The target, a TIGR02647 family protein: MTFTFDMVAELNLLLKFPNKSLMQGLKIHNDAEPDVVAAAKRLFEKGIVTLPDGGYLTDLGHDLFEHAQVVKMALTHK

The starting antibody Fv: VH: QVQLVQSGAELKKPGSSVKVSCKASGYTFLHYAINWVKQAPGQGLEWIGRITPLLVVTHYNQDFKDKATLTVDKSTNTAYMELSSLRSEDTAVYYCARTDYHALADWGQGTLVTVSS VL: DIQMTQSPSTLSASVGDRVTITCKASENIKKNLSWYQQKPGKAPKLLIYGASTLFTGVPSRFSGSGSGTDFTLTISSLQPDDFATYYCGQKGIKTATFGQGTKVEVK

A model of the two together, with the target as the first chain:
């Protein structure tokens, strides 16, 4: 099984969230790319972020961010 | 409604271990972290650690890293905390609590663990 | 780790009094501050999160303010149900800490 387009959009959006401070978040405006707006909603429905238009990372979101960051770093090595 | 129901009180001898359960209902168990908190008699609240059930990722207070082990059973929506090498200073009420709103929003009723010889 | 210091440790008050409890964080935690109420033999319950947002079902006589390092819980008119111990707390990504508690008791 491979990463779907939707999963890739979710991973890309997840990695845009600030992860150094709980009180820093991200707002996805309704005029953003439709795929990004939909990815934000799916991250919210999965308990990864706090609001349908972004907000902050949850505890699950922070744990997942660390895993995703390691994968991205390994695949982009130079 | 979110509920966290903990196992009953325990009376233990020094050197033994205990496993406290926290059964969750009323929400999607896999999506929310479960925290554990110690309250010794007449004392304040002390955070032990937390676990994200979906990923089984744990974070511990350094003071409890060699004392507590957090696990989950996804099939029964239950979190567990095991305390090892029990000593008298481990006598306390232990709470489980669910993270929401960057806070401990929902709490179990507490489990008294008494360690005496 | 972030240290949370509450004051006072104990507070005597009467029904109808305005009660103020303060909490100081050892470093800037912005608005990442919660308040909890605990009665003897009961679990704590969340009152306020994000420094100032009332949790569901909490009476409007409770309010929170502050940001950065200095935070305040206020009960505008103390009711009999409000005699309890209050804790501030902050929950970080990998850690959490609580203040030592403030007992509000009958004068």
């Amino acid at each position: 099984m491979t990463f779907t387009f939707d999963m890739v959009a979710e991973l890309n959006l997840l990695l845009k969230f600030p992860n150094k401070s709980l009180m820093q978040g991200l707002k996805i405006h309704n005029d953003a790319e439709p795929d990004v707006v939909a990815a934000a909603k799916r991250l919210f429905e999965k308990g990864i972020v706090t609001l349908p238009d972004g907000g902050y990372l949850t505890d699950l979101g922070h744990d997942l961010f660390e895993h995703a960051q390691v994968v991205k770093m390994a695949l982009t090595h130079k | 409604q979110v509920q966290l129901v903990q196992s009953g009180a325990e009376l233990k001898k020094p050197g033994s271990s205990v496993k406290v359960s926290c059964k969750a209902s009323g929400y999607t168990f896999l999506h929310y972290a479960i925290n554990w908190v110690k309250q010794a008699p007449g004392q304040g609240l002390e955070w032990i650690g937390r676990i994200t059930p979906l990923l089984v990722v744990t974070h511990y207070n350094q003071d409890f890293k060699d004392k507590a082990t957090l696990t989950v059973d996804k099939s029964t929506n239950t979190a567990y905390m095991e305390l090892s090498s029990l000593r008298s200073e481990d006598t306390a009420v232990y709470y489980c609590a669910r993270t929401d709103y960057h806070a401990l929003a929902d709490w179990g009723q507490g489990t008294l663990v008494t360690v005496s010889s | 780790d972030i240290q949370m210091t509450q004051s006072p440790s104990t507070l005597s008050a009467s029904v109808g009094d305005r009660v103020t409890i303060t909490c100081k964080a050892s470093e800037n935690i912005k608005k990442n501050l919660s308040w909890y109420q605990q009665k003897p033999g009961k679990a704590p319950k969340l009152l306020i999160y994000g420094a100032s947002t009332l949790f569901t079902g909490v009476p409007s006589r409770f309010s929170g303010s502050g940001s950065g390092t200095d935070f305040t819980l206020t009960i505008s008119s103390l009711q009999p149900d409000d005699f309890a111990t209050y804790y501030c707390g902050q929950k970080g990504i990998k850690t959490a800490t609580f203040g030592q508690g403030t007992k509000v008791e009958v004068k």

The site combined a helical stretch (D59, L60, H62, D63, L64, E66, H67), helical E45 and K46, and loop residues N19 to Q24, G47, Y56 and L57. Numbering is sequential along each chain. Antibody residues are marked heavy or light, and unmarked residues are the target's. All structures and binding outcomes here were predicted by a model, not measured.

## Light 91 and 93

The first variant changed light K to E at position 91 and I to Y at position 93, both in CDR-L3. The lysine had formed a salt bridge with D59, while the isoleucine lay against K20, L22 and H62. Computed binding fell sharply, and no reliable pose emerged. Glutamate would probably repel D59, though the bulky tyrosine may also have contributed.

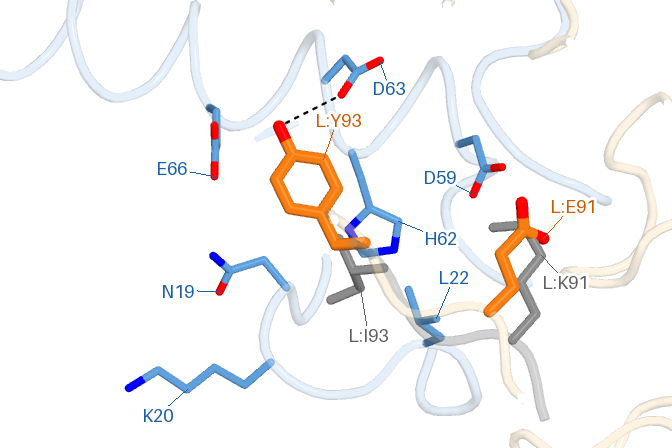
Light K91E and I93Y near target K20, L22, D59 and H62, with old side chains gray, new ones orange and target residues blue. Here and below, any dashes link polar atoms that lie close in one sampled model; the text goes by what most predictions agree on, which may be fewer bonds.

## Light 32 and 91

Light N to S at position 32 came with K to M at position 91. The CDR-L1 asparagine had touched M23, and the lysine had paired with D59. The variant was far inferior by the score and could not be placed confidently. Methionine keeps much of lysine's length without its charge, a plausible cause that could not be separated from the serine edit.

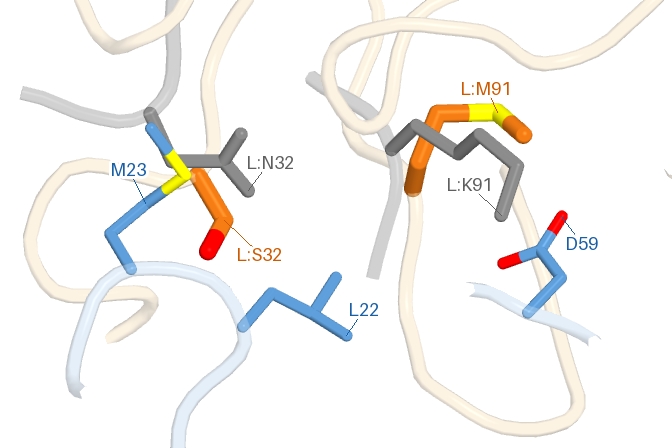
Light N32S and K91M with target L22, M23 and D59.

## Heavy 52

Heavy T to V at position 52 replaced a CDR-H2 residue that rested on D59 and hydrogen bonded to D63. The modelled interface deteriorated severely, leaving no trustworthy pose. Valine is nearly threonine's shape, so the missing hydroxyl was the likely problem.

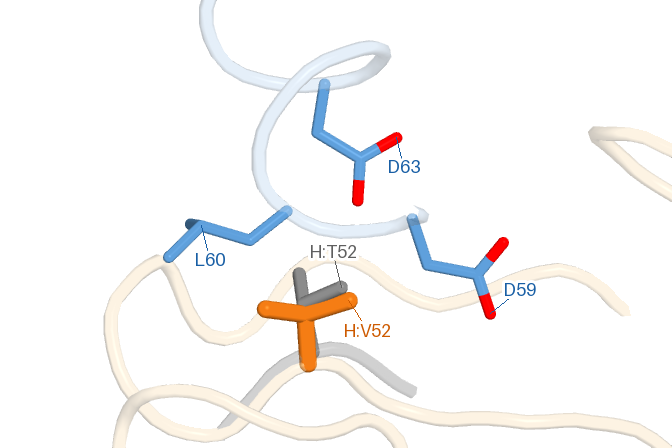
Heavy T52V with target D59, L60 and D63.

## Heavy 102 and light 92

This variant combined heavy H to S at position 102 with light G to Y at position 92. The CDR-H3 histidine had packed against L22 and Y56, while the glycine only grazed L22. It underperformed badly in silico, with no dependable pose. Losing the ring, crowding the glycine's place, or both could have been responsible.

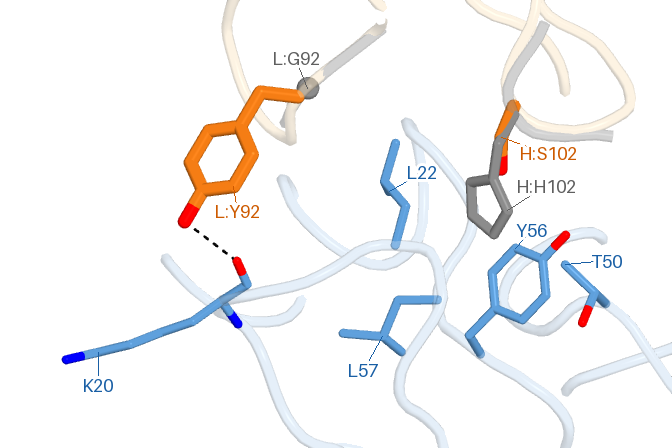
Heavy H102S and light G92Y near target L22 and Y56.

## Light 91

Light K to H at position 91 altered the D59 salt bridge partner on its own. Computed binding went down steeply, and the model settled on no clear pose. Histidine is shorter and mostly neutral, which suggested that D59 needed a long, positive side chain here.

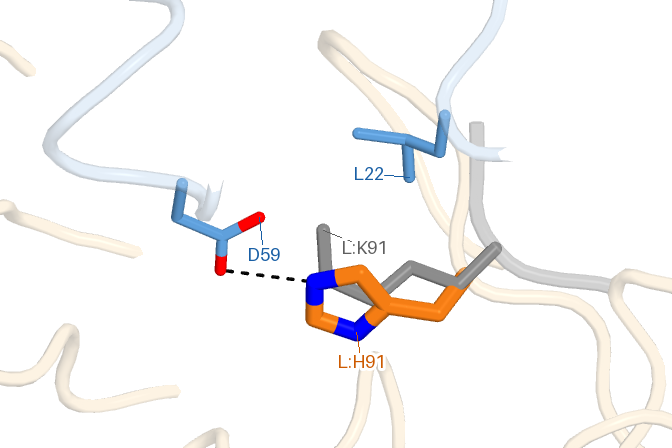
Light K91H with target L22 and D59.

## Heavy 57

Heavy V to T at position 57 edited a CDR-H2 residue lying against D63. The modelled interface improved, making this the best design so far. Threonine kept the packing and added a hydrogen bond to D63, probably because it offered the carboxylate a donor with little change in shape.

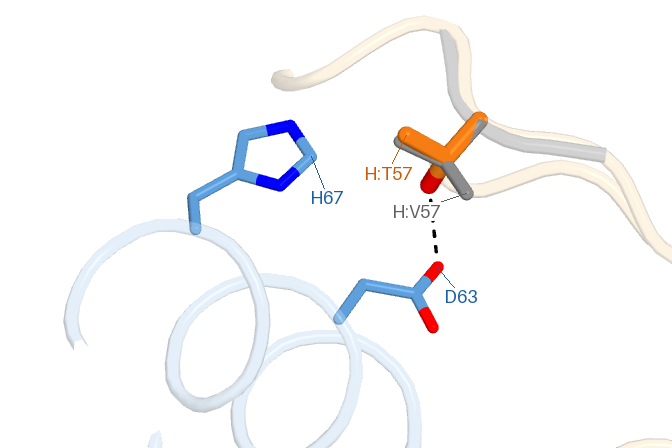
Heavy V57T with target D63 and H67.

## Heavy 33 and light 31

Next came heavy A to S at position 33 and light K to G at position 31. The CDR-H1 alanine had sat against D59, and the CDR-L1 lysine only brushed M23. The variant outperformed the best design so far in silico, and both edits were kept. Serine gained a hydrogen bond to D59, glycine stayed marginal to M23, and heavy H102 lost its L22 packing. The new bond was a plausible explanation, but neither edit was tested alone.

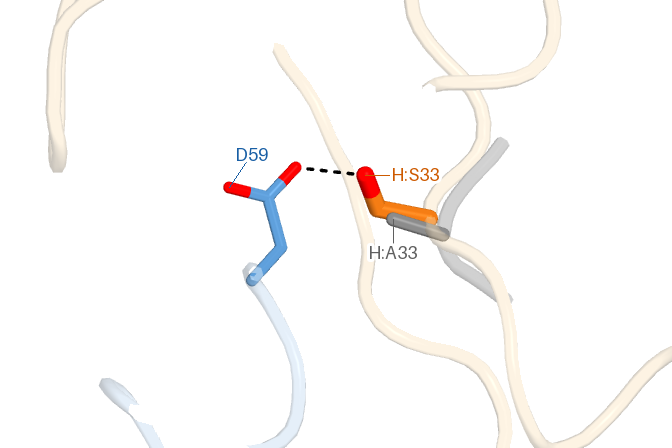
Heavy A33S with target D59.

## Heavy 55, serine

Heavy L to S at position 55 shortened a CDR-H2 side chain covering L60, D63, L64 and H67. The result was inferior by the score. Serine hardly reached the first three. Heavy T57 lost its D63 bond and light I93 its K20 contact, although heavy H102 regained L22. The target's two leucines apparently favored a nonpolar partner.

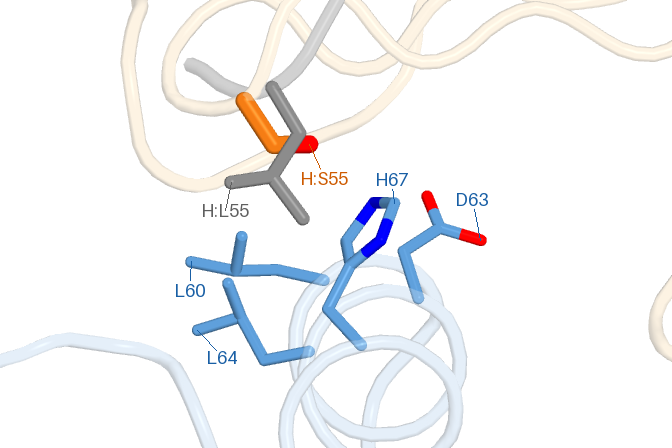
Heavy L55S with target L60, D63, L64 and H67.

## Heavy 55, asparagine

Heavy L to N at position 55 replaced the same leucine over L60, D63, L64 and H67. Computed binding dropped heavily, and no convincing pose remained. Asparagine is close to leucine in size, so polarity seemed the trouble. Why it fared worse than serine was unclear.

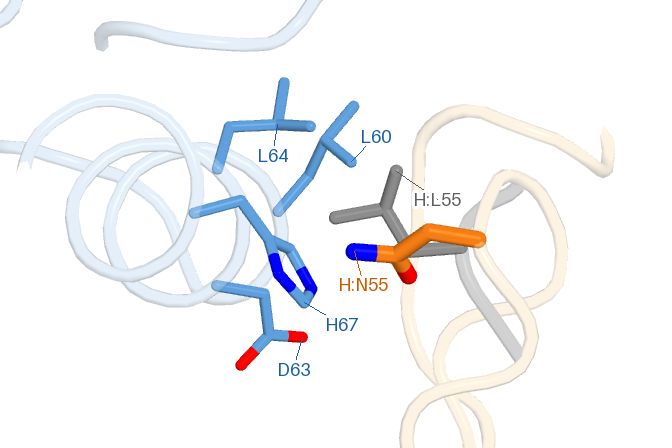
Heavy L55N with target L60, D63, L64 and H67.

## Light 96

Light A to M at position 96 changed a CDR-L3 residue with no lasting target contact. This variant was superior by the score and became the best design so far. Methionine made no stable contact either, but heavy H102 now packed against L22 and hydrogen bonded to its backbone, and light K91 also touched L22. The larger side chain may have helped position the neighboring loops.

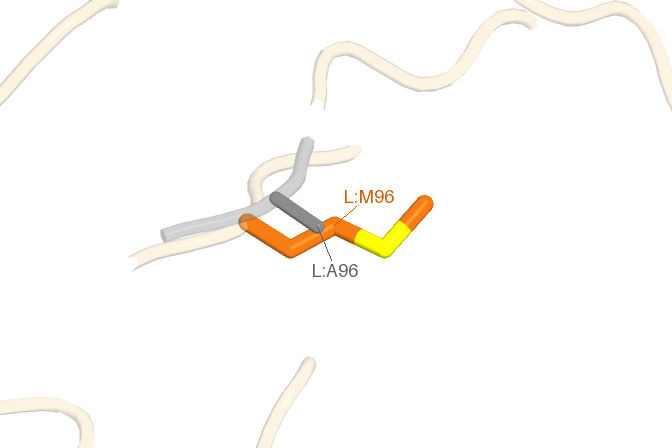
Light A96M, with no target residue close enough to draw.

## Heavy 57 again

Heavy T to H at position 57 replaced the threonine that touched and hydrogen bonded to D63. The modelled interface deteriorated. Histidine contacted both D63 and H67, but its hydrogen bond went to H67, seemingly a poor exchange for a bond to the charged aspartate.

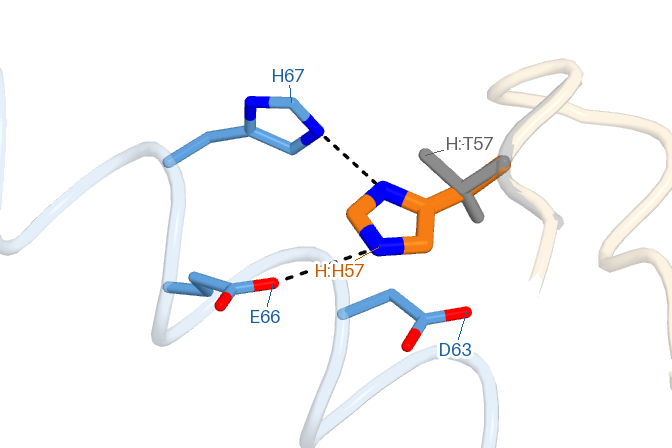
Heavy T57H with target D63, E66 and H67.

## Light 95

Light T to S at position 95 trimmed a CDR-L3 residue without consistent target contact. Computed binding was essentially unchanged, and the edit was not kept. Serine also stayed clear of the target, so the lost methyl group probably mattered little.

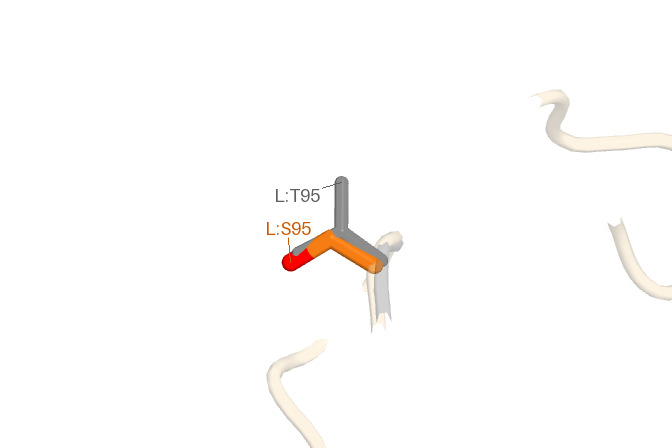
Light T95S, with no target residue near enough to show.

## Heavy 52 and light 93

Heavy T to D at position 52 accompanied light I to P at position 93. The threonine had touched L60 and bonded to D63, and the isoleucine had contacted K20, L22 and H62. The pair underperformed by a wide margin in silico. Aspartate sat close to the like charges of D59 and D63, and proline kept only L22 and H62. Heavy T57 lost its D63 bond and light K91 its L22 contact, while heavy H59 gained packing on D63. Repulsion was a likely factor, though proline could have shared the blame.

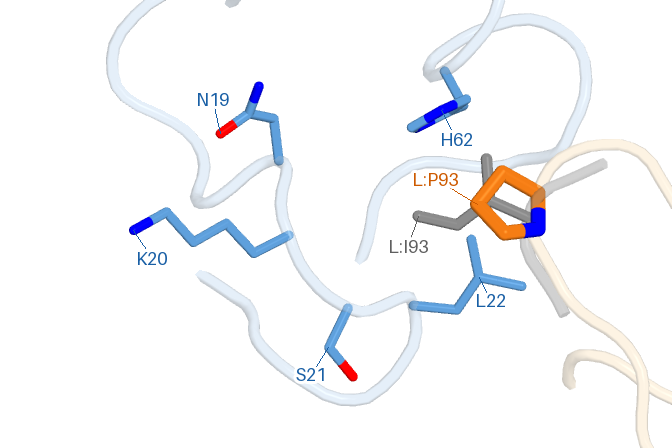
Light I93P near target K20, L22 and H62.

## Heavy 50 and 57

This variant made two CDR-H2 edits, heavy R to N at position 50 and T to N at position 57. The arginine had formed salt bridges with D59 and D63, and the threonine had bonded to D63. It proved far inferior by the score. Heavy N50 scarcely reached D59, and heavy N57 touched D63 but bonded to H67. Light K91 also lost L22, and light I93 lost K20. Both edits removed partners for the aspartates, so both may have hurt.

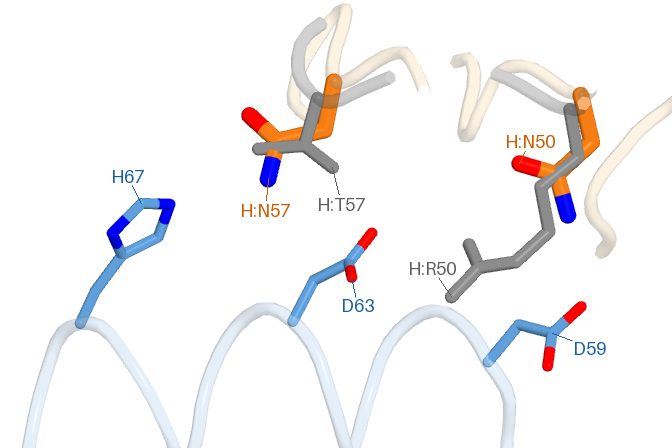
Heavy R50N and T57N with target D59, D63 and H67.

## Light 93

Light I to L at position 93 reshaped the side chain against K20, L22 and H62. Computed binding held about level, so isoleucine stayed. Leucine retained all three contacts and added S21, suggesting that this pocket accepted either aliphatic shape.

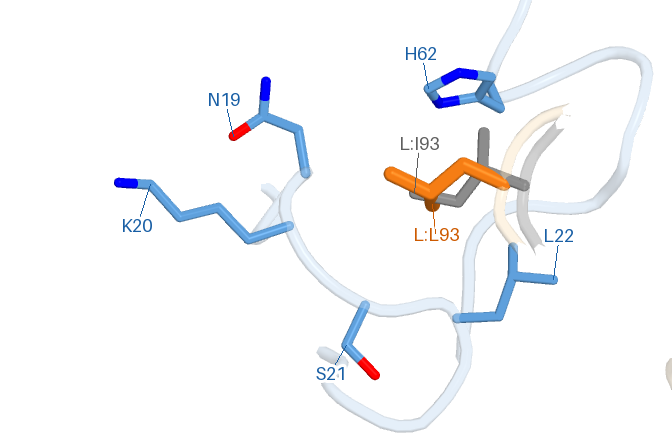
Light I93L with target K20, S21, L22 and H62.

## Heavy 55 and light 91

Heavy L to Y at position 55 was paired with light K to H at position 91. The leucine had covered L60, D63 and L64, while the lysine touched L22 and paired with D59. The modelled interface deteriorated drastically, with no credible pose. The histidine edit had earlier done this alone, so little could be inferred about tyrosine.

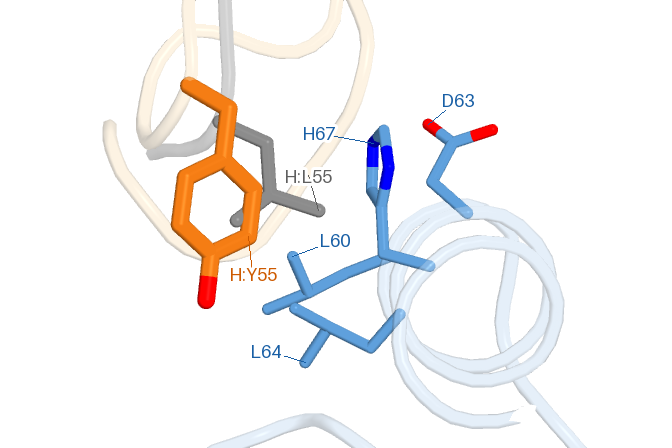
Heavy L55Y with target L60, D63, L64 and H67.

## What the predictions favored

The overall best design: VH: QVQLVQSGAELKKPGSSVKVSCKASGYTFLHYSINWVKQAPGQGLEWIGRITPLLVTTHYNQDFKDKATLTVDKSTNTAYMELSSLRSEDTAVYYCARTDYHALADWGQGTLVTVSS VL: DIQMTQSPSTLSASVGDRVTITCKASENIKGNLSWYQQKPGKAPKLLIYGASTLFTGVPSRFSGSGSGTDFTLTISSLQPDDFATYYCGQKGIKTMTFGQGTKVEVK

It carried heavy A33S and V57T plus light K31G and A96M. It was far superior to the start by the score, with a confidently predicted interface.

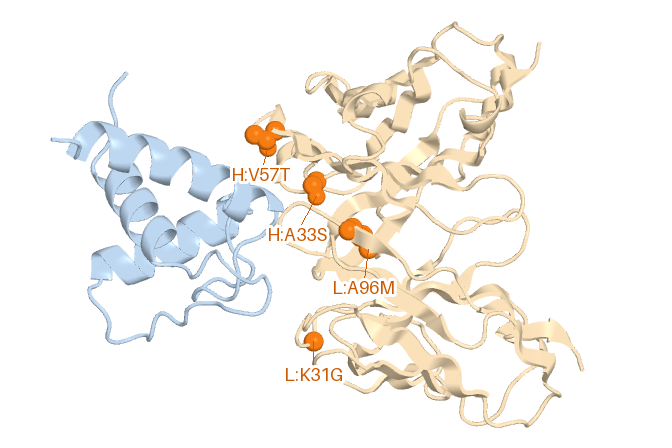
The final complex, with the target pale blue, the binder pale orange and the changed side chains as orange spheres.

The predictions favored surrounding D59 and D63 with positive charges and hydrogen bond donors. Light K91 and heavy R50 supplied the charges. Small hydroxyl residues at heavy 33, 52, 57 and 99, along with heavy H59, supplied the donors. Nearby, light K94 paired with E66 and heavy H31 met K46 and G47, though neither was varied.

The nonpolar patches favored leucine at heavy 55 over L60 and L64, and isoleucine or leucine at light 93 beside L22. Heavy H102 covered L22 and Y56, perhaps supported indirectly by methionine at light 96.

The changes to avoid, by these predictions, were removing charges or hydroxyls that met the two aspartates, placing acidic residues beside them, putting small polar residues at heavy 55, and trading a D63 hydrogen bond for one to H67.